Client: How does a small helical binder grip a site that mixes greasy side chains, charged groups and exposed loop backbone? The target is an Acb2/Tad1 hairpin domain-containing protein from Microbacterium.

Target sequence: MTKETVVPVPAETPVEQTPTPLPPELASRFVTAATSEAPSQDQVAIVRQNAGAITTAAEQLAQLPDSRYKSLALTSLEEALMWANKAVFQ

Starting minibinder: SPQELWRRVGERVERMFLREAAERRREIGSEEEFERTVDYLLLKYGDILVMTYVKEYDEAQNQ

Predicted structure:
């Protein structure tokens, strides 16, 4: 009864598993959102309004010439939407 | 039901979050940078969860 005869691997970093298992606390951090109550009708309406306002702004910004400034502006709108929707559910 | 839809969408989006987090874990060696990335992914996928639920809720109402 022997253990697997695996060639000893130098103990640099544990690279034997490219898909390193995530810490279980990450799933728990997300599960809080997934186990919350479904959004109310009022919250759904606000989320829909937030998305509409941001989409309108993004459509105008998309007409700008391509540049890193345009990319930053669009990314900022995406982040604003994420924060606005988070604020709906506190 | 709304609660069952929410739970079902939540499980699906959680898998998307965990999958991207695992990819970023392999790309990012710094613990500090990875924690910042996780915070961003939580925000991103939290938004995706809400937006996906709203879309599917509307589709169920419209028959």
């Amino acid at each position: 009864m022997t253990k697997e005869t695996v060639v000893p691997v130098p103990a640099e970093t544990p690279v034997e598993q490219t898909p390193t298992p995530l810490p279980p606390e990450l799933a728990s951090r997300f599960v809080t959102a997934a186990t919350s109550e479904a959004p109310s009708q009022d919250q759904v309406a606000i989320v829909r309004q937030n998305a509409g306002a941001i989409t309108t702004a993004a459509e105008q910004l998309a007409q700008l010439p391509d540049s890193r400034y345009k990319s930053l502006a669009l990314t900022s709108l995406e982040e604003a939407l994420m924060w606005a929707n988070k604020a709906v559910f506190q | 039901s709304p609660q069952e839809l929410w739970r079902r969408v939540g499980e699906r989006v959680e898998r998307m979050f965990l999958r991207e987090a695992a990819e970023r874990r392999r790309e990012i060696g710094s613990e500090e940078e990875f924690e910042r990335t996780v915070d961003y992914l939580l925000l991103k996928y939290g938004d995706i969860l809400v937006m996906t639920y709203v879309k599917e809720y509307d589709e169920a109402q419209n028959q």

Consultant: It needs nonpolar surfaces that fit together and partners for any polar groups it buries. Here the binder's first helix lies mostly along target loops, while its second mostly meets target helices. All structures and binding effects here are model predictions, and experiments might show something different.

Client: With L42W in the binder's second helix, would you expect a stronger or weaker binder?

Consultant: Weaker, by prediction. Leucine rests against target R29 and F30, whereas tryptophan keeps only F30. Binder W6, F17 and L18 also lose contacts, suggesting that the bulky ring disturbs how the other helix sits. The starting design remains the running best.

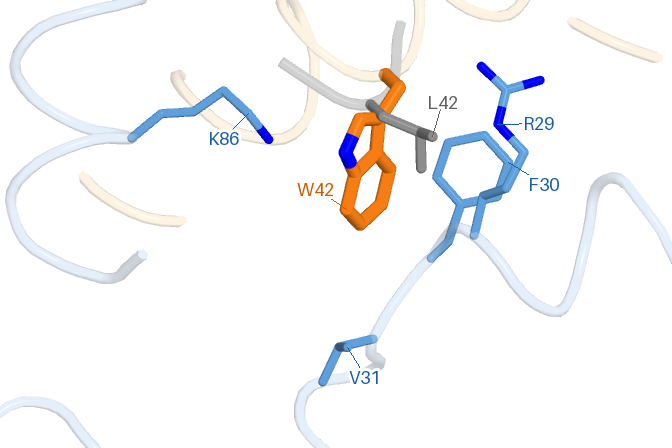
L42W beside target R29, F30, V31 and K86, with the old side chain gray, the new one orange and target residues blue. These views use one predicted model apiece and draw its polar contacts as dashes; the text counts only contacts that most of the models share.

Client: Rank R26L, in the first helix, against the running best.

Consultant: Their predicted binding is equivalent. Arginine's contact with target P19 disappears, while binder L18 gains target L26 and binder L49 gains target F30. These changes may offset each other, and the mutation is not kept.

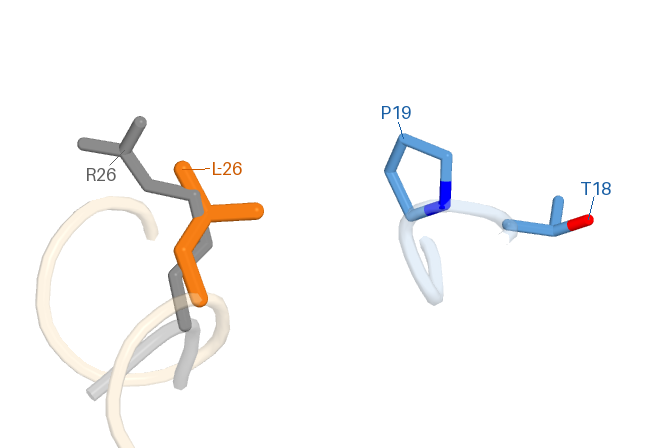
R26L with target T18 and P19.

Client: Does Q3N, near the start of the first helix, compromise recognition?

Consultant: No, predicted recognition improves. The shorter amide gives up glutamine's packing against target E37 and A38 but preserves the hydrogen bond to the A38 backbone. Binder Y53 now also reaches that alanine, so the loop may settle more snugly. This variant becomes the running best.

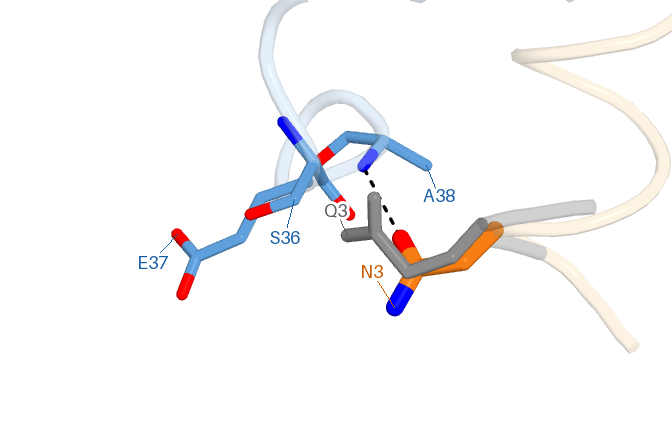
Q3N with target S36, E37 and A38.

Client: Does V54F, in the second helix, gain or lose affinity?

Consultant: It loses a great deal of predicted affinity. Valine fits against V44 and V47 on a target helix. With phenylalanine the binder cannot be placed reliably, so crowding by the large ring is only a plausible explanation.

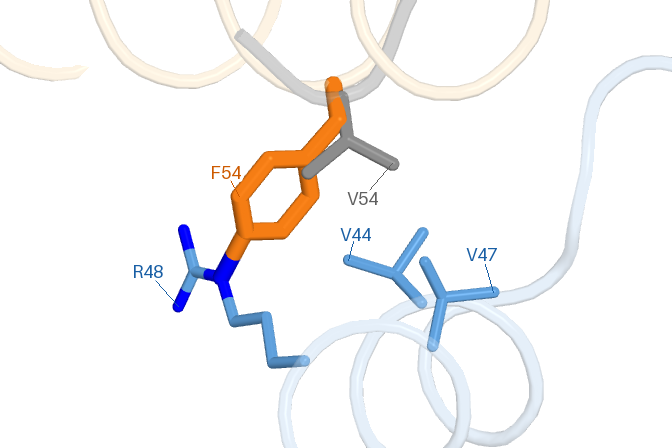
V54F with target V44, V47 and R48.

Client: Would G10W, in the first helix, make a stronger or weaker binder?

Consultant: Neither; modelled binding is comparable. Glycine only grazes target F30 and A33, while tryptophan lies against F30, V31 and T35. Binder V50 also trades target V47 for N85. The added surface brings no evident benefit, so glycine stays.

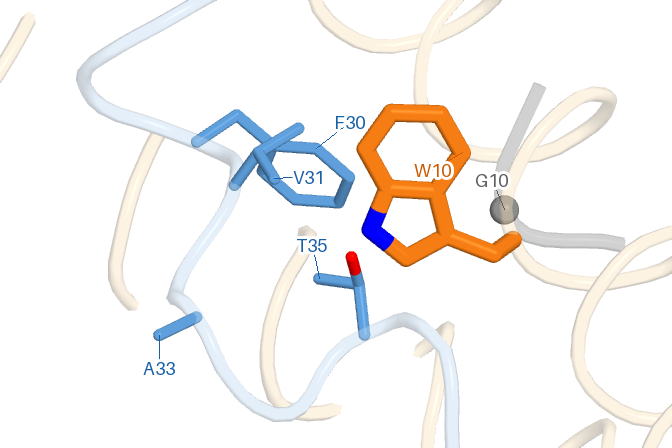
G10W with target F30, V31, A33 and T35.

Client: Which is expected to bind more strongly, E14S or the running best?

Consultant: Neither; they look equivalent. This first-helix glutamate touches target F30 and T32, and serine retains only F30. Binder W6 gains a hydrogen bond to the backbone of target A34, which binder L49 also meets, perhaps compensating. Glutamate is retained.

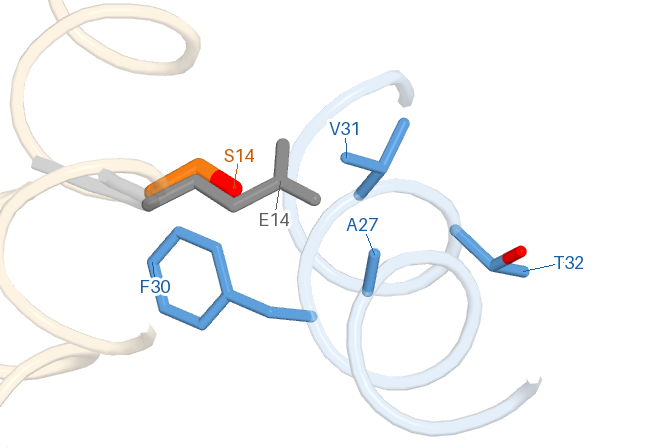
E14S with target A27, F30, V31 and T32.

Client: Does Y53M, in the second helix, compromise recognition?

Consultant: Yes, severely, in the prediction. Tyrosine lies against target A38 and P39, and the methionine variant has no dependable bound arrangement. Aromatic rings often stack well on proline, and a flexible chain may be a poor substitute for that flat face.

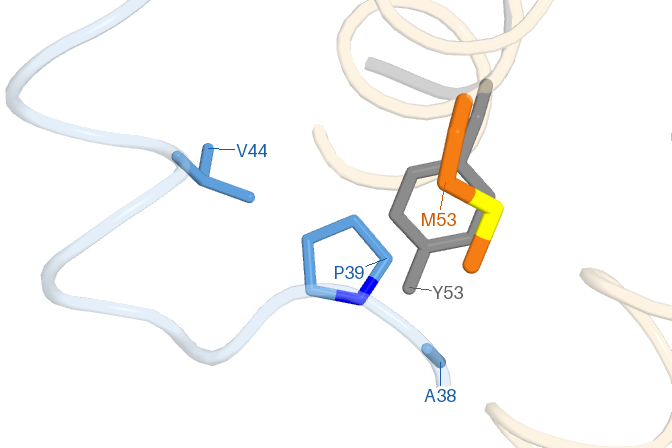
Y53M with target A38, P39 and V44.

Client: Does Y53D gain or lose affinity at the same position?

Consultant: It loses predicted affinity. Aspartate gives up target A38 and scarcely reaches P39. A short, charged group probably cannot cover this nonpolar patch, again pointing to the value of the ring. Tyrosine stays.

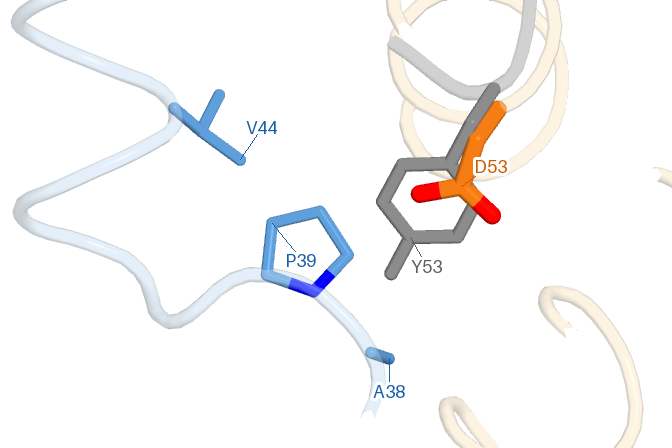
Y53D with target A38, P39 and V44.

Client: Would you call Y57L, a turn further along, stronger or weaker?

Consultant: Stronger, as modelled. In the running best, this tyrosine only brushes target Q41, whereas leucine settles against target V44. That likely extends the hydrophobic patch formed by binder V54. Y57L joins Q3N in the running best.

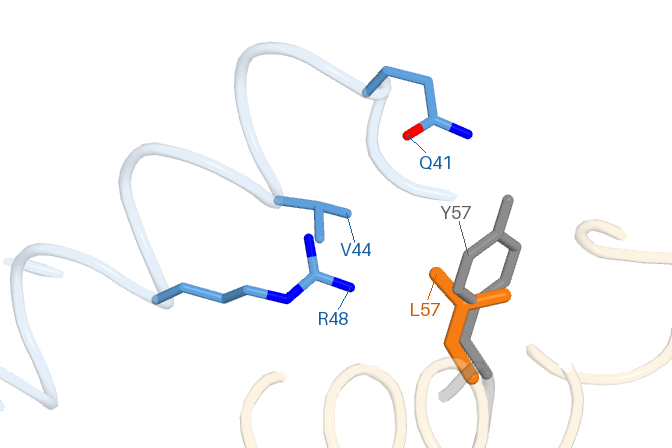
Y57L with target Q41, V44 and R48.

Client: How does P2I, at the tip of the first helix, rank against that design?

Consultant: The running best is predicted to bind more strongly. Both side chains merely skim target A38, but binder N3 loses its hydrogen bond to that residue's backbone. Proline's rigidity may help position its neighbor.

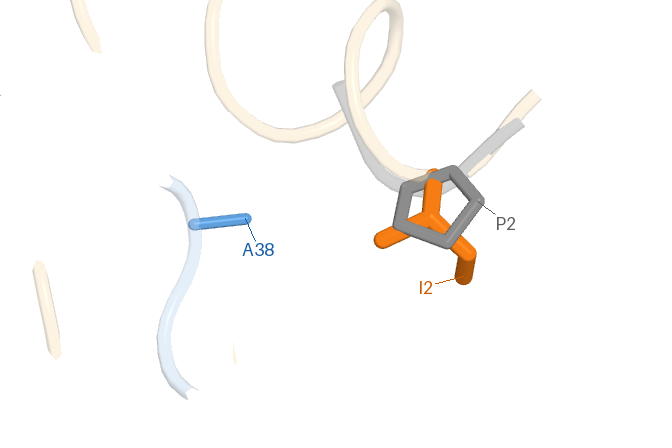
P2I with target A38, the old binder laid onto the new pose.

Client: Does L43V, in the second helix, compromise recognition?

Consultant: Yes, computed recognition suffers. Leucine spans target M82, W83 and K86, while valine misses M82. Binder W6 also loses its hydrogen bond to the target E37 backbone. Both side chains are nonpolar, so leucine's longer reach may be what matters.

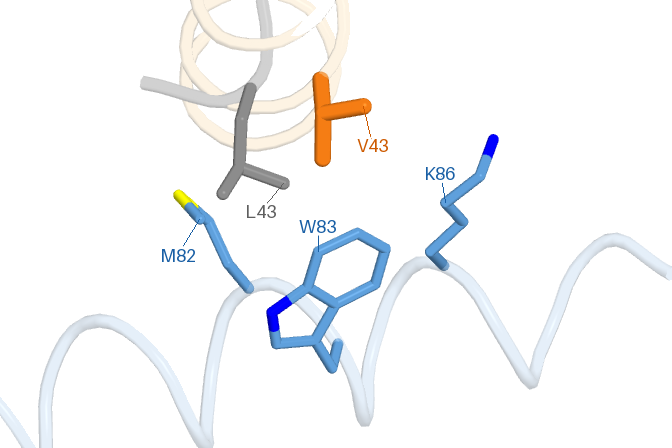
L43V with target M82, W83 and K86.

Client: Does R7V, in the first helix, gain or lose affinity?

Consultant: It is predicted to lose affinity. Valine keeps arginine's contact with target A33 and adds S36, so the contacts do not explain the loss. Valine's lower preference for helices is one possibility.

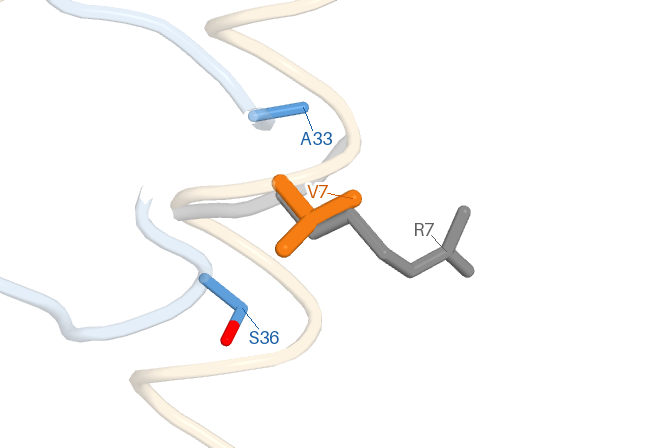
R7V with target A33 and S36.

Client: Would the neighboring W6T give a stronger or weaker binder?

Consultant: Much weaker, by prediction. Tryptophan covers target A33, E37, A38 and P39, and hydrogen bonds to S36 and the E37 backbone. Threonine makes only glancing contact with this loop, apparently too small to replace the indole's broad face and polar reach.

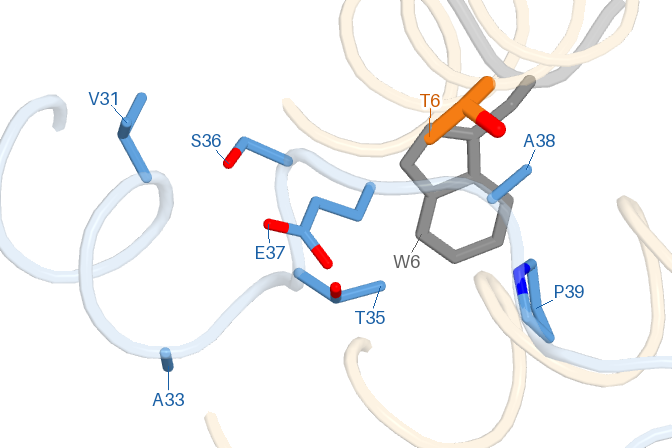
W6T with target V31, A33 and T35 through P39.

Client: Rank F17L, in the first helix, against the running best.

Consultant: They look equivalent in the model. Leucine touches target L26 and F30 as phenylalanine does, while binder L42 replaces binder V38 against target L26. An aliphatic side chain seems sufficient here, but the mutation is not carried forward.

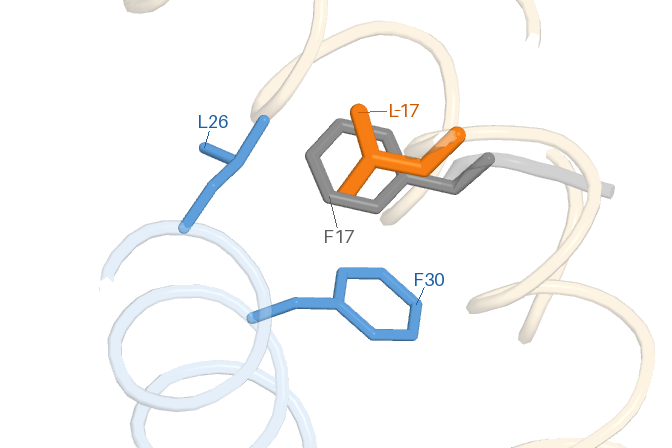
F17L with target L26 and F30.

Client: Does F34W, in the second helix, compromise recognition?

Consultant: No, predicted recognition is essentially unaffected. Phenylalanine meets target L22 and P23, while tryptophan meets only L22, and binder D58 loses its salt bridge to target R48. Those losses appear tolerable here, but phenylalanine stays.

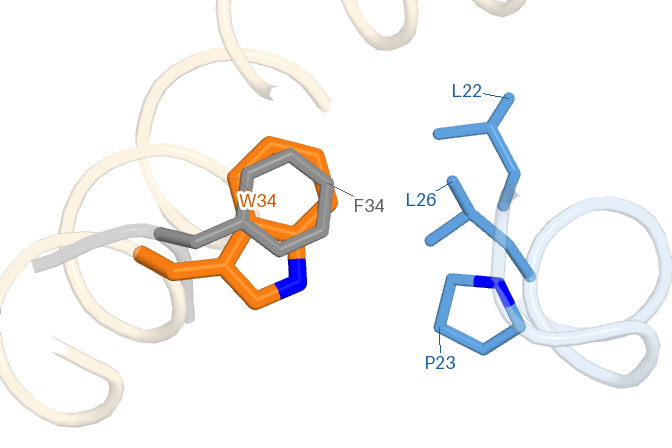
F34W with target L22, P23 and L26.

Client: Does F17K gain or lose affinity?

Consultant: Predicted affinity falls sharply. Lysine still touches target F30 and hydrogen bonds to its backbone, but leaves target L26. Binder V13, L18 and R25 lose contacts too, although binder V38 gains target F30. Since leucine is tolerated, the likely problem is a charge inside a hydrophobic cluster.

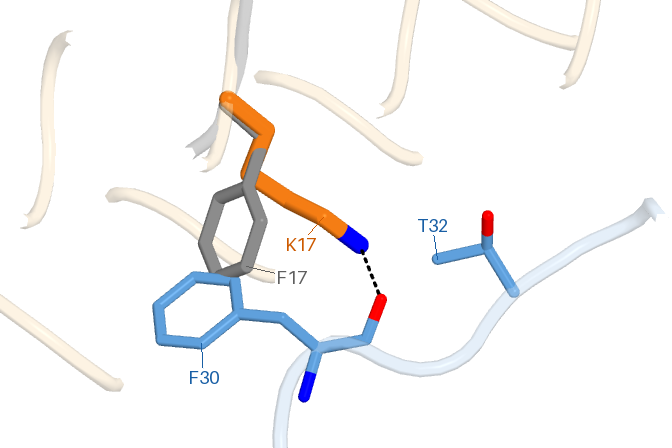
F17K with target F30 and T32, the old binder laid onto the new pose.

Client: With D47N in the second helix, is the binder stronger or weaker?

Consultant: It is predicted to be stronger. Asparagine preserves aspartate's contact with target M82 and hydrogen bond to target N85. Nearby, binder V50 picks up target N85, and binder M51 meets target A51. A neutral amide probably costs less to bury than a carboxylate. D47N is carried forward.

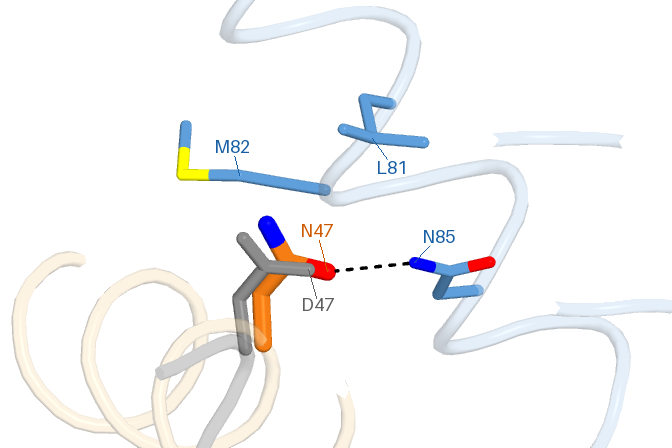
D47N with target L81, M82 and N85.

Client: Which is expected to bind more strongly, R26M or this new running best?

Consultant: Neither; they appear equivalent. Arginine leans on target P19, while methionine hardly reaches P19 or T20. As with leucine, giving up this peripheral contact seems to cost little. Arginine remains.

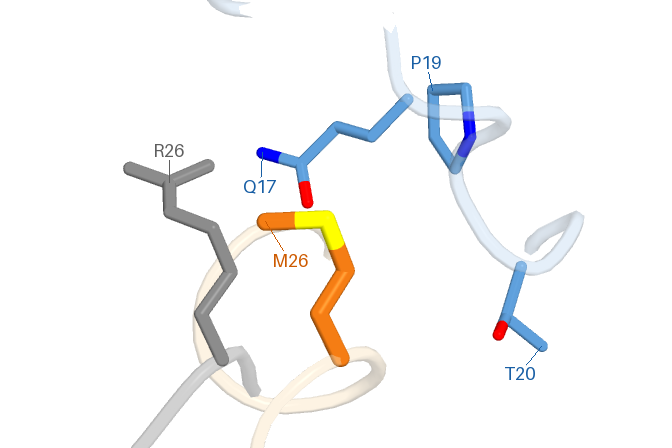
R26M with target Q17, P19 and T20.

Client: Does W6K compromise recognition?

Consultant: Yes, modelled recognition is compromised. Lysine hydrogen bonds to target S36 and the backbone of S36 and E37, but of tryptophan's packing partners it keeps only A38. Binder V50 and Y53 lose contacts, and binder M51 shifts from target A51 to V47. Hydrogen bonds apparently cannot make up for the missing ring.

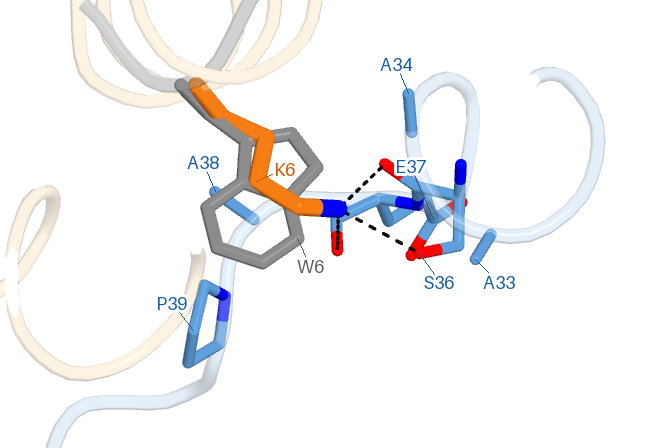
W6K with target A33, A34 and S36 through P39.

Client: Which design is best overall?

Consultant: The one carrying Q3N, D47N and Y57L, which is predicted to bind far better than the start.

Final sequence: SPNELWRRVGERVERMFLREAAERRREIGSEEEFERTVDYLLLKYGNILVMTYVKELDEAQNQ

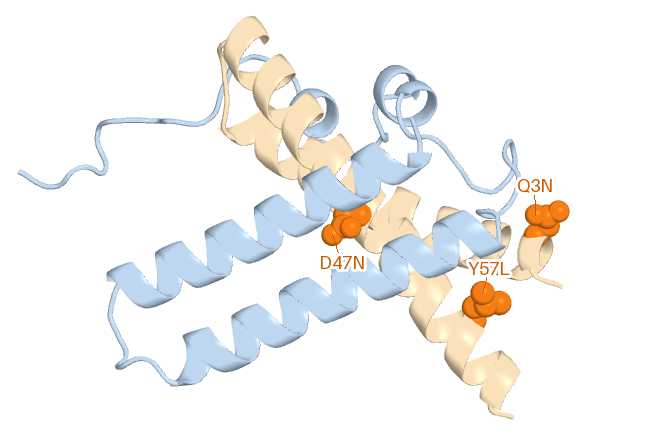
The final complex, with the target pale blue, the binder pale orange and the side chains changed by Q3N, D47N and Y57L as orange spheres.

Client: So what does this target want from a binder?

Consultant: Along the target loop from A33 to P39, the predictions favor aromatic rings at binder positions 6 and 53, plus a short amide at 3 that bonds to the backbone. They also favor keeping binder P2 and R7. Around target L26 and F30, they prefer phenylalanine or leucine at binder position 17 and leucine at 42.

Against the target helices, they favor binder leucines at 43 and 57, compact valine at 54 and neutral asparagine at 47. Binder E35 and D39 form modelled salt bridges with target R29, though no variant tests them. Binder positions 10, 14, 26 and 34 accept the substitutions tried without benefit.

The predictions argue against bulky rings at binder positions 42 and 54, a charge at 17, a shorter side chain at 43, and removing the ring at 6 or 53.